A Nanobody on a Bacterial HEPN Domain: Edits to the Binding Loops

The target is a HEPN domain-containing protein from bacteria, and the binder is a nanobody, a single antibody domain that grips mainly with three loops, CDR1, CDR2 and CDR3. Residues in both chains are numbered sequentially along the sequences shown.

Target sequence: MTKDEHIDYWLKSADHDLSAAESLFQAKKYDWCLFIGHLVLEKTLKAIFVCANENKVPPKTHNLVKLAEVSLLGLTDEQKIFLDEVNDFNLETRYPDYKLEYYNSCTKEFTDKYLIKIKEYYKWLKSQIK

Starting binder sequence: QVQLQESGGGLVQPGGSLRLSCAASGLRKGKWRFGWFRQAPGKEREFVAMINWFVGVTDYADSVKGRFTISRDNGKNTVYLQMDSLKPEDTAVYYCAAGEGPAWLSRSESGYDSWGQGTQVTVSS

Modelled complex:
């Protein structure tokens, strides 16, 4: 797999997940929408990793801040904080016992605000790929 | 350590308005959540409102929804609670609270590590 094919694999996978997250939002499955939103940013960061690290295999981590670091992205403190907030939507790795509390907190307004920012980050991260 | 200081409490007639302020000091960078809780005499402390510091997502107890508005000023490290259409049942000591952690862990006291000393709000005819 060439470097460009490897990058394209991650980006197409991220784009497919973004479409799924939007469909879940419309279906009012807000907890699932944000879980998938985390995967969108993870896969986009893995594409950036491949680009920045000469086609090496990305780490098998779900930690968005760590992925950004090893992808040699210079993030502001605000950007790191946002990515770490999105990390918390992947409950199985951080908060496996909080599923009901998470589900109940994912209102339309809560989910919409995070999804908007996730889409902004997705576009910005893609723009970092040369 | 985060230190919180509430202000703006007082006596007001039913239907009146008050604006509470919560000044934070010692706030390190992190995914902070700020909340307002209240405790009426003889009752347990209850959730009132919450705001996520960076994203700005808000949440409200059903009893105050539409009447209270939480907001923040990042430049001043201050959280506000605008309380409109006040009722006698809003009479309580209001506490500001701060916690670092998941954005969705907001309504429980256990989600908050730092608490102010409280400010009295009294709504009486």
């Amino acid at each position: 797999m060439t470097k460009d094919e490897h990058i394209d694999y991650w980006l197409k996978s991220a784009d497919h997940d973004l479409s799924a997250a939007e469909s879940l939002f419309q279906a009012k499955k807000y907890d699932w929408c944000l879980f998938i939103g985390h995967l969108v940013l993870e896969k986009t960061l893995k594409a950036i990793f491949v680009c920045a690290n000469e086609n090496k295999v990305p780490p098998k981590t779900h930690n968005l801040v760590k992925l950004a670091e090893v992808s040699l992205l210079g993030l502001t403190d605000e950007q790191k904080i946002f990515l770490d907030e999105v990390n918390d939507f992947n409950l199985e790795t951080r908060y496996p016992d909080y599923k009901l509390e998470y589900y109940n907190s994912c209102t339309k307004e809560f989910t919409d605000k995070y999804l908007i920012k996730i889409k902004e980050y997705y576009k910005w991260l893609k723009s970092q790929i040369k | 350590q985060v230190q919180l200081q509430e202000s703006g409490g007082g006596l007001v007639q039913p239907g009146g308005s008050l604006r509470l302020s919560c000044a934070a000091s010692g706030l390190r960078k992190g995914k902070w959540r700020f909340g307002w809780f209240r405790q009426a005499p003889g009752k347990e402390r209850e959730f009132v409102a919450m705001i996520n510091w960076f994203v700005g997502v808000t949440d409200y107890a059903d009893s105050v929804k539409g009447r209270f508005t939480i907001s923040r000023d990042n430049g001043k490290n201050t959280v506000y609670l605008q309380m409109d259409s006040l009722k006698p049942e809003d009479t309580a000591v209001y506490y500001c609270a701060a916690g670092e952690g998941p954005a969705w862990l907001s309504r429980s006291e256990s989600g908050y590590d730092s608490w102010g000393q409280g400010t009295q709000v009294t709504v009486s005819s």

The structures described here are computed, and so is every verdict on binding, which comes from a predicted interface score and not from a measurement.

The site lies mostly on target helices, with a few loop residues. It mixes acidic side chains (Asp77, Asp84, Glu85, Asp88, Glu101, Glu109), nonpolar and aromatic ones (Ile81, Phe82, Phe89, Leu91, Tyr95, Tyr98, Tyr102, Phe110, Tyr114) and a few basic ones (Arg94, Lys113, Lys117). In the starting model, the binder's CDR1 places Lys29 by target Asp77 and Lys31 by Asp84 and Asp88. CDR2 lays Phe54 on Ile81, Val55 on Phe82 and Tyr114, and Val57 on Phe110 and Tyr114. From CDR3, Trp104 reaches Phe89, Leu91, Tyr95, Tyr98 and Tyr102. Each trial below edits the parent sequence, meaning the best design so far.

Trial 1 makes the edit Phe54Tyr in CDR2. It is predicted to be harmless, with no real change, and the parent sequence stays as it was. Phe54 rests on target Ile81, and Tyr54 does the same. Both side chains are aromatic and similar in size, which probably explains the tie.

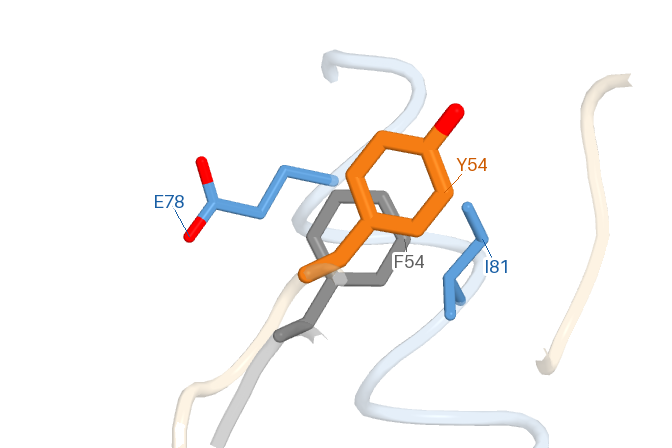
Close-up of Phe54Tyr, with the old side chain in gray, the new one in orange and target residues Glu78 and Ile81 in blue. Here and below, any dashes link polar atoms that lie close in one sampled model; the text follows the consensus of the predictions, so the two can differ.

Trial 2 combines Phe54Leu with Val57Lys, both in CDR2. The pair ranks lower in the prediction, and the parent sequence is kept. Phe54 had touched target Ile81, while Val57 had touched Phe110, Lys113 and Tyr114. The variant's own placement is too uncertain to read new contacts from. A likely problem is that Lys57 would bring positive charge close to the target's Lys113, but the two edits are not separated.

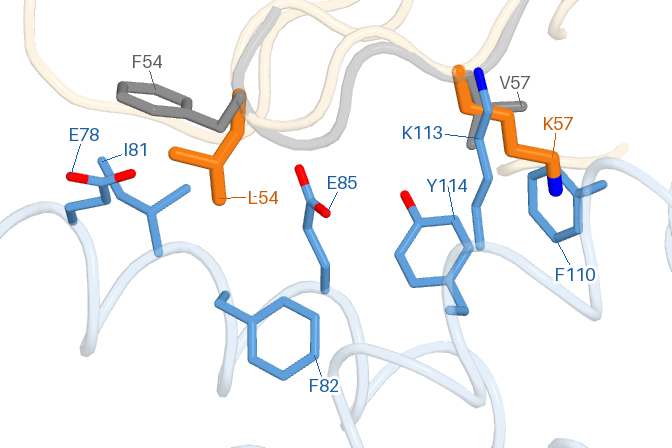
Close-up of Phe54Leu and Val57Lys, laid onto the earlier design's pose, with target residues Ile81, Phe110, Lys113 and Tyr114 among those drawn.

Trial 3 joins Lys29Val in CDR1 to Asn52Gln in CDR2. Predicted affinity is essentially unchanged, so neither edit is carried forward. Val29 still touches target Asp77 but cannot keep the salt bridge Lys29 made there. Gln52 gives up Asn52's hydrogen bond to Tyr114 and rests against Glu85. Elsewhere the model gains salt bridges from binder Arg33 to Glu85 and Lys65 to Glu109, which may offset the losses.

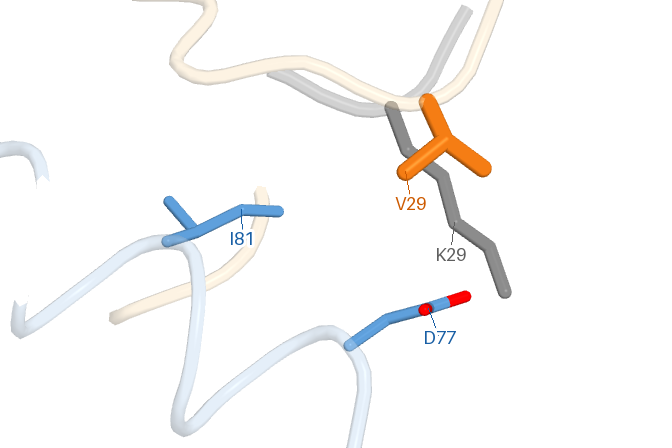
Close-up of Lys29Val, with target residues Asp77 and Ile81.

Trial 4 makes two neighboring CDR2 edits, Phe54Gly and Val55Ser. Predicted affinity rises, and the pair enters the parent sequence. Gly54 gives up most of the contact with target Ile81. Ser55 no longer touches Phe82, but it stays against Tyr114 and Lys117 and gains hydrogen bonds to Glu85 and Tyr114. The small polar serine plausibly suits these polar partners, though the trial cannot divide the benefit between the two edits.

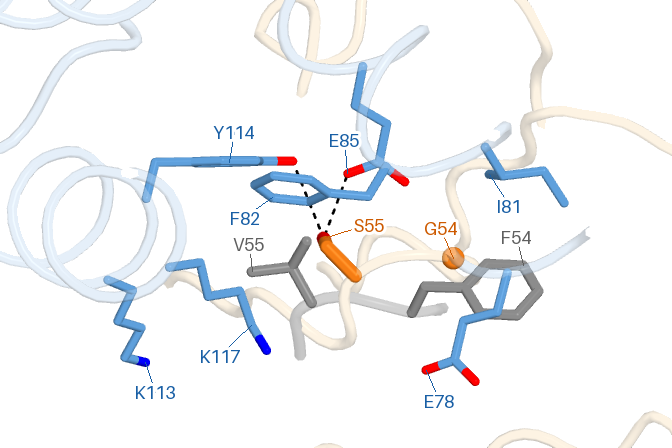
Close-up of Phe54Gly and Val55Ser, with target residues Ile81, Phe82, Glu85, Tyr114 and Lys117 among those drawn.

Trial 5 tests Lys29Val alone in the new parent sequence. The edit is predicted to be harmless, neither gaining nor losing, and Lys29 is retained. Lys29 forms a salt bridge with target Asp77; Val29 loses it and only grazes Ile81. This salt bridge seems to contribute little to the prediction, perhaps because it sits at a spot where charge is not essential.

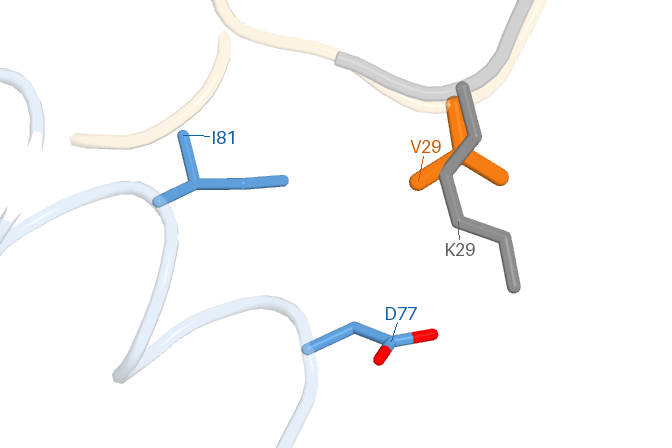
Close-up of Lys29Val in the parent sequence of this trial, with target residues Asp77 and Ile81.

Trial 6 pairs Gly30Ser in CDR1 with Val57Tyr in CDR2. The pair ranks higher by prediction, and both edits are carried forward. Residue 30 is only marginally near target Ile81 before and after. Tyr57 keeps Val57's contacts with Phe110, Lys113 and Tyr114, though not the one with Lys117. An aromatic side chain is a reasonable match for Phe110 and Tyr114, but the share owed to Gly30Ser remains unknown.

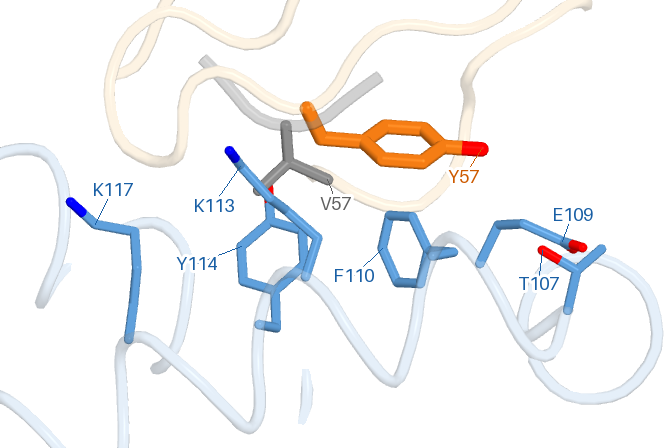
Close-up of Val57Tyr, with target residues Phe110, Lys113, Tyr114 and Lys117 among those drawn.

Trial 7 changes Gly54Ala and Ser55Ala together. Predicted affinity falls by a large margin, and Gly54 and Ser55 stay. Ala54 gains contact with target Ile81 and Phe82, and both backbone hydrogen bonds to Glu85 survive. What disappears is the side-chain hydrogen bonding of Ser55 to Glu85 and Tyr114, since alanine has no hydroxyl. That loss may explain part of the drop, but the edits were tried only as a pair.

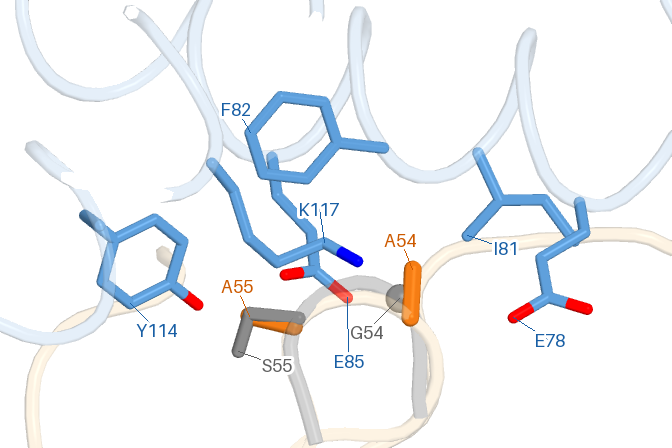
Close-up of Gly54Ala and Ser55Ala, with target residues Ile81, Phe82, Glu85 and Tyr114 among those drawn.

Trial 8 puts two arginines into CDR3, Pro102Arg and Trp104Arg. The pair is predicted to be strongly harmful, and the parent sequence stands. Arg102 forms a salt bridge with target Glu92, and Arg104 forms others with Glu92, Asp97 and Glu101. In exchange, Trp104's wide contact with Phe89, Leu91, Tyr95, Tyr98, Tyr102 and Phe110 is gone. New charge pairs apparently do not make up for the lost aromatic surface.

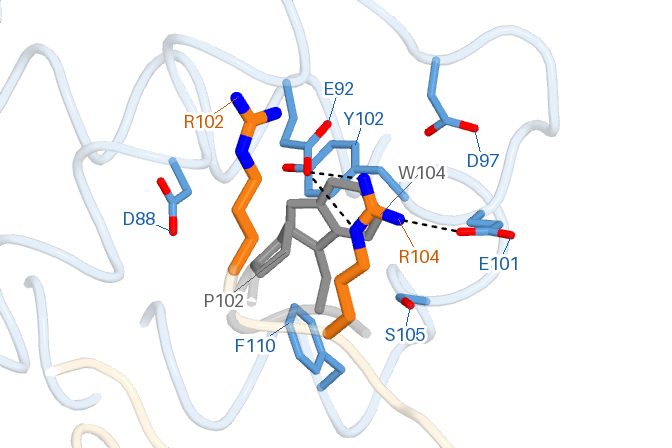
Close-up of Pro102Arg and Trp104Arg, with target residues Glu92, Asp97, Glu101, Tyr102 and Phe110 among those drawn.

Trial 9 makes Trp53Pro in CDR2 and Ala103Ile in CDR3. Predicted affinity decreases sharply, and neither edit is kept. Pro53 settles on target Ile81 and Glu85, where Trp53 had made only slight contact. Ile103 keeps Ala103's backbone hydrogen bond to Asp88 and adds contact with Phe89 and Phe110. Salt bridges from binder Lys29 to Asp77 and Arg72 to Glu78 are lost, but the contacts alone do not account for so large a fall.

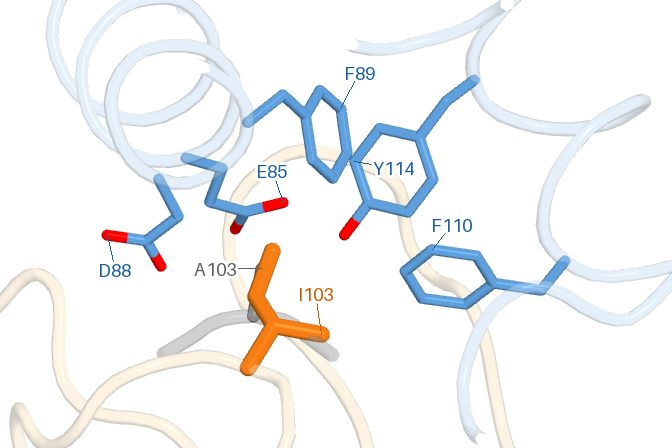
Close-up of Ala103Ile, with target residues Glu85, Asp88, Phe89, Phe110 and Tyr114.

Trial 10 makes Trp53Pro by itself. It is predicted to be helpful and joins the parent sequence. Pro53 again rests on target Ile81 and Glu85, and Gly54 gains a backbone hydrogen bond to Lys117, although Arg72 loses its salt bridge with Glu78. A compact, nonpolar proline may simply suit Ile81 better than the bulky tryptophan did. Set beside trial 9, which began from the same parent sequence, this result points to Ala103Ile as the harmful member of that pair.

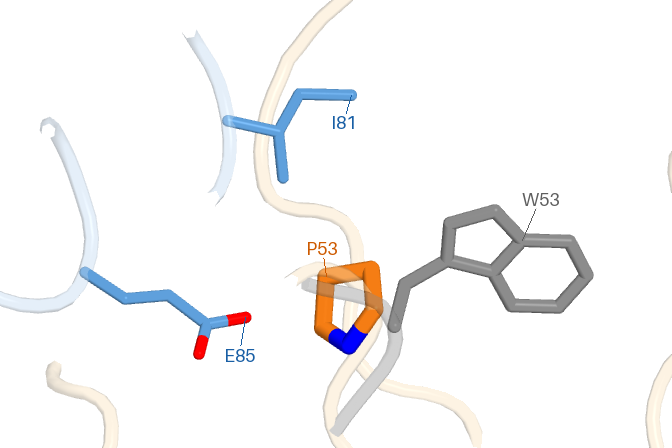
Close-up of Trp53Pro, with target residues Ile81 and Glu85.

Trial 11 places Pro102Arg and Trp104Arg in the updated parent sequence. The pair ranks far lower in the prediction, and it is not adopted. Arg102 and Arg104 form salt bridges with target acids, Glu92 for both and also Asp97 and Glu101 for Arg104. Arg104 still touches Tyr102, but most of Trp104's nonpolar and aromatic contacts vanish, which is probably the greater effect.

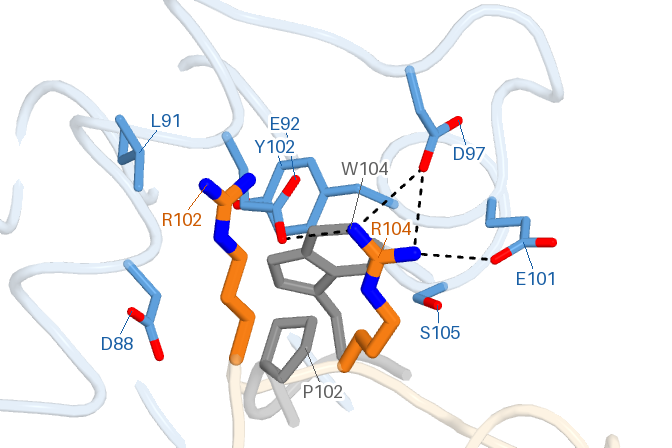
Close-up of Pro102Arg and Trp104Arg in the updated parent sequence, with target residues Leu91, Glu92, Asp97, Glu101 and Tyr102 among those drawn.

Trial 12 combines Ala103Ile and Trp104Arg. The combination is predicted to be severely harmful, leaving the parent sequence unchanged. Ala103 had touched target Glu85 and bonded through its backbone to Asp88, next to Trp104's broad aromatic contact. The model does not settle on a reliable placement for the variant, so its new contacts cannot be read. Loss of the tryptophan's aromatic surface is a plausible cause, but this pair alone cannot assign it.

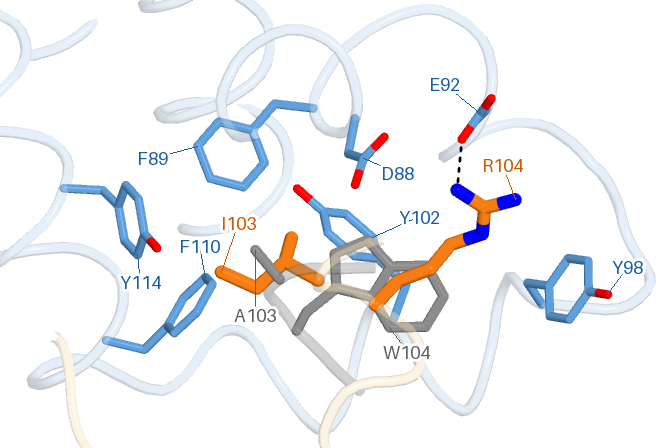
Close-up of Ala103Ile and Trp104Arg, with target residues Asp88, Phe89, Glu92, Tyr98 and Phe110 among those drawn.

Trial 13 makes Trp104Arg alone. Predicted affinity drops steeply, and Trp104 remains. Arg104 forms salt bridges with target Glu92 and Glu101, yet loses the hydrogen bonds to Asp88 and Ser105 and the contacts with Phe89, Leu91, Tyr95, Tyr98, Tyr102 and Phe110. This single edit is enough to cause a large predicted loss, presumably because a charged chain is a poor stand-in for an aromatic one in this pocket.

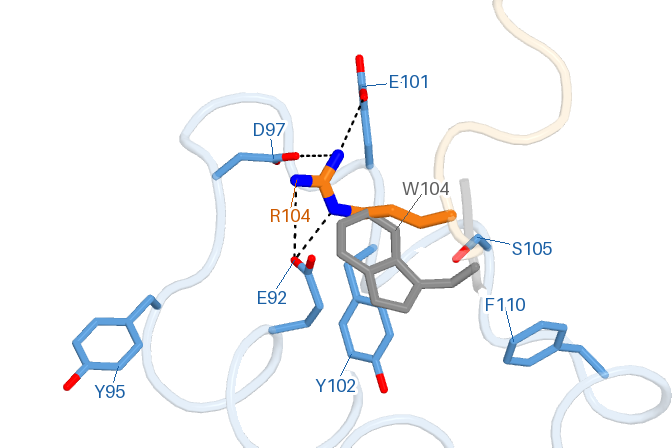
Close-up of Trp104Arg, with target residues Glu92, Tyr95, Glu101, Tyr102 and Phe110 among those drawn.

Trial 14 makes Ser55Glu in CDR2. It is predicted to be highly damaging, and Ser55 is kept. Ser55 had touched target Phe82 and Tyr114 and hydrogen-bonded to Glu85 and Tyr114. Glu55 loses all of this and lies near Glu78, which carries the same negative charge. Repulsion from the acidic surroundings is the likely reason.

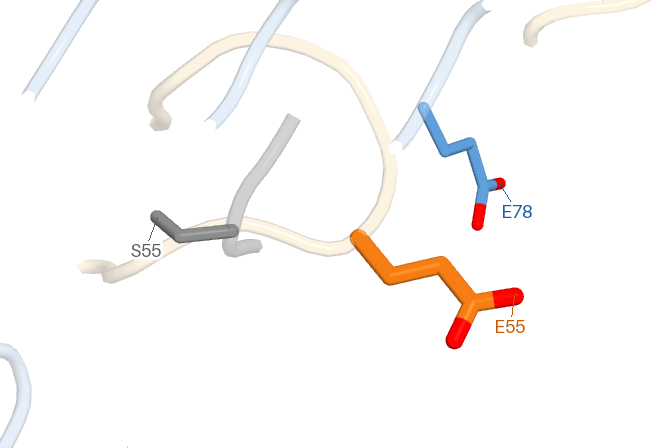
Close-up of Ser55Glu, with the old binder laid onto the new pose and target residue Glu78.

Trial 15 makes Ser108Arg in CDR3. The prediction barely moves, so the edit is harmless but not adopted. Ser108 has no steady contact with the target, while Arg108 forms a salt bridge with Glu101. Trp104 meanwhile loses its contact with Tyr95, which may cancel the gain.

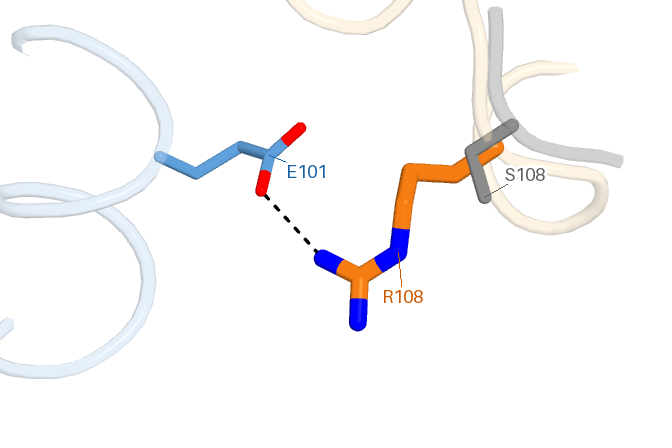
Close-up of Ser108Arg, with target residue Glu101.

The overall best is therefore the parent sequence set at trial 10, which carries Gly30Ser, Trp53Pro, Phe54Gly, Val55Ser and Val57Tyr. It is predicted to bind far better than the starting design, though whether it binds in reality is unknown.

Final binder sequence: QVQLQESGGGLVQPGGSLRLSCAASGLRKSKWRFGWFRQAPGKEREFVAMINPGSGYTDYADSVKGRFTISRDNGKNTVYLQMDSLKPEDTAVYYCAAGEGPAWLSRSESGYDSWGQGTQVTVSS

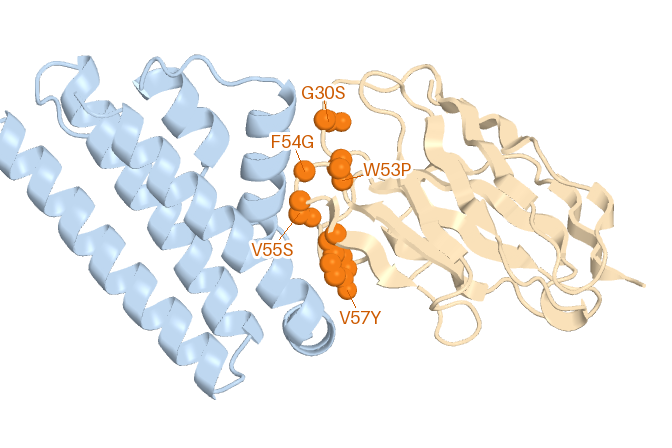
The whole final complex, with the target in pale blue, the binder in pale orange and the side chains that differ from the start as orange spheres.

What the predictions favor for this target is, first, a large aromatic side chain at binder position 104. Trp104 fills a pocket lined by target Phe89, Leu91, Tyr95, Tyr98, Tyr102 and Phe110, and arginine there is strongly disfavored even when it finds acidic partners. Position 103 next to it should stay small: the comparison of trials 9 and 10 counts against isoleucine.

In CDR2, the predictions favor proline at position 53, against target Ile81. At position 55 they favor a small, polar serine near Glu85 and Tyr114, and an acidic residue there should be avoided. Glycine at 54 and tyrosine at 57 belong to the best design, but each arrived with another edit, so their separate value is unproven. The same doubt covers alanine at 54 and 55, and lysine at 57.

Lys29 and Ser108 tolerate the changes tried, so a salt bridge at the edge of this site is not a dependable source of predicted gain. The broader lesson is to protect the aromatic contact at the center first, then fit small, well-matched residues around it, and to add charge only where it costs none of that contact.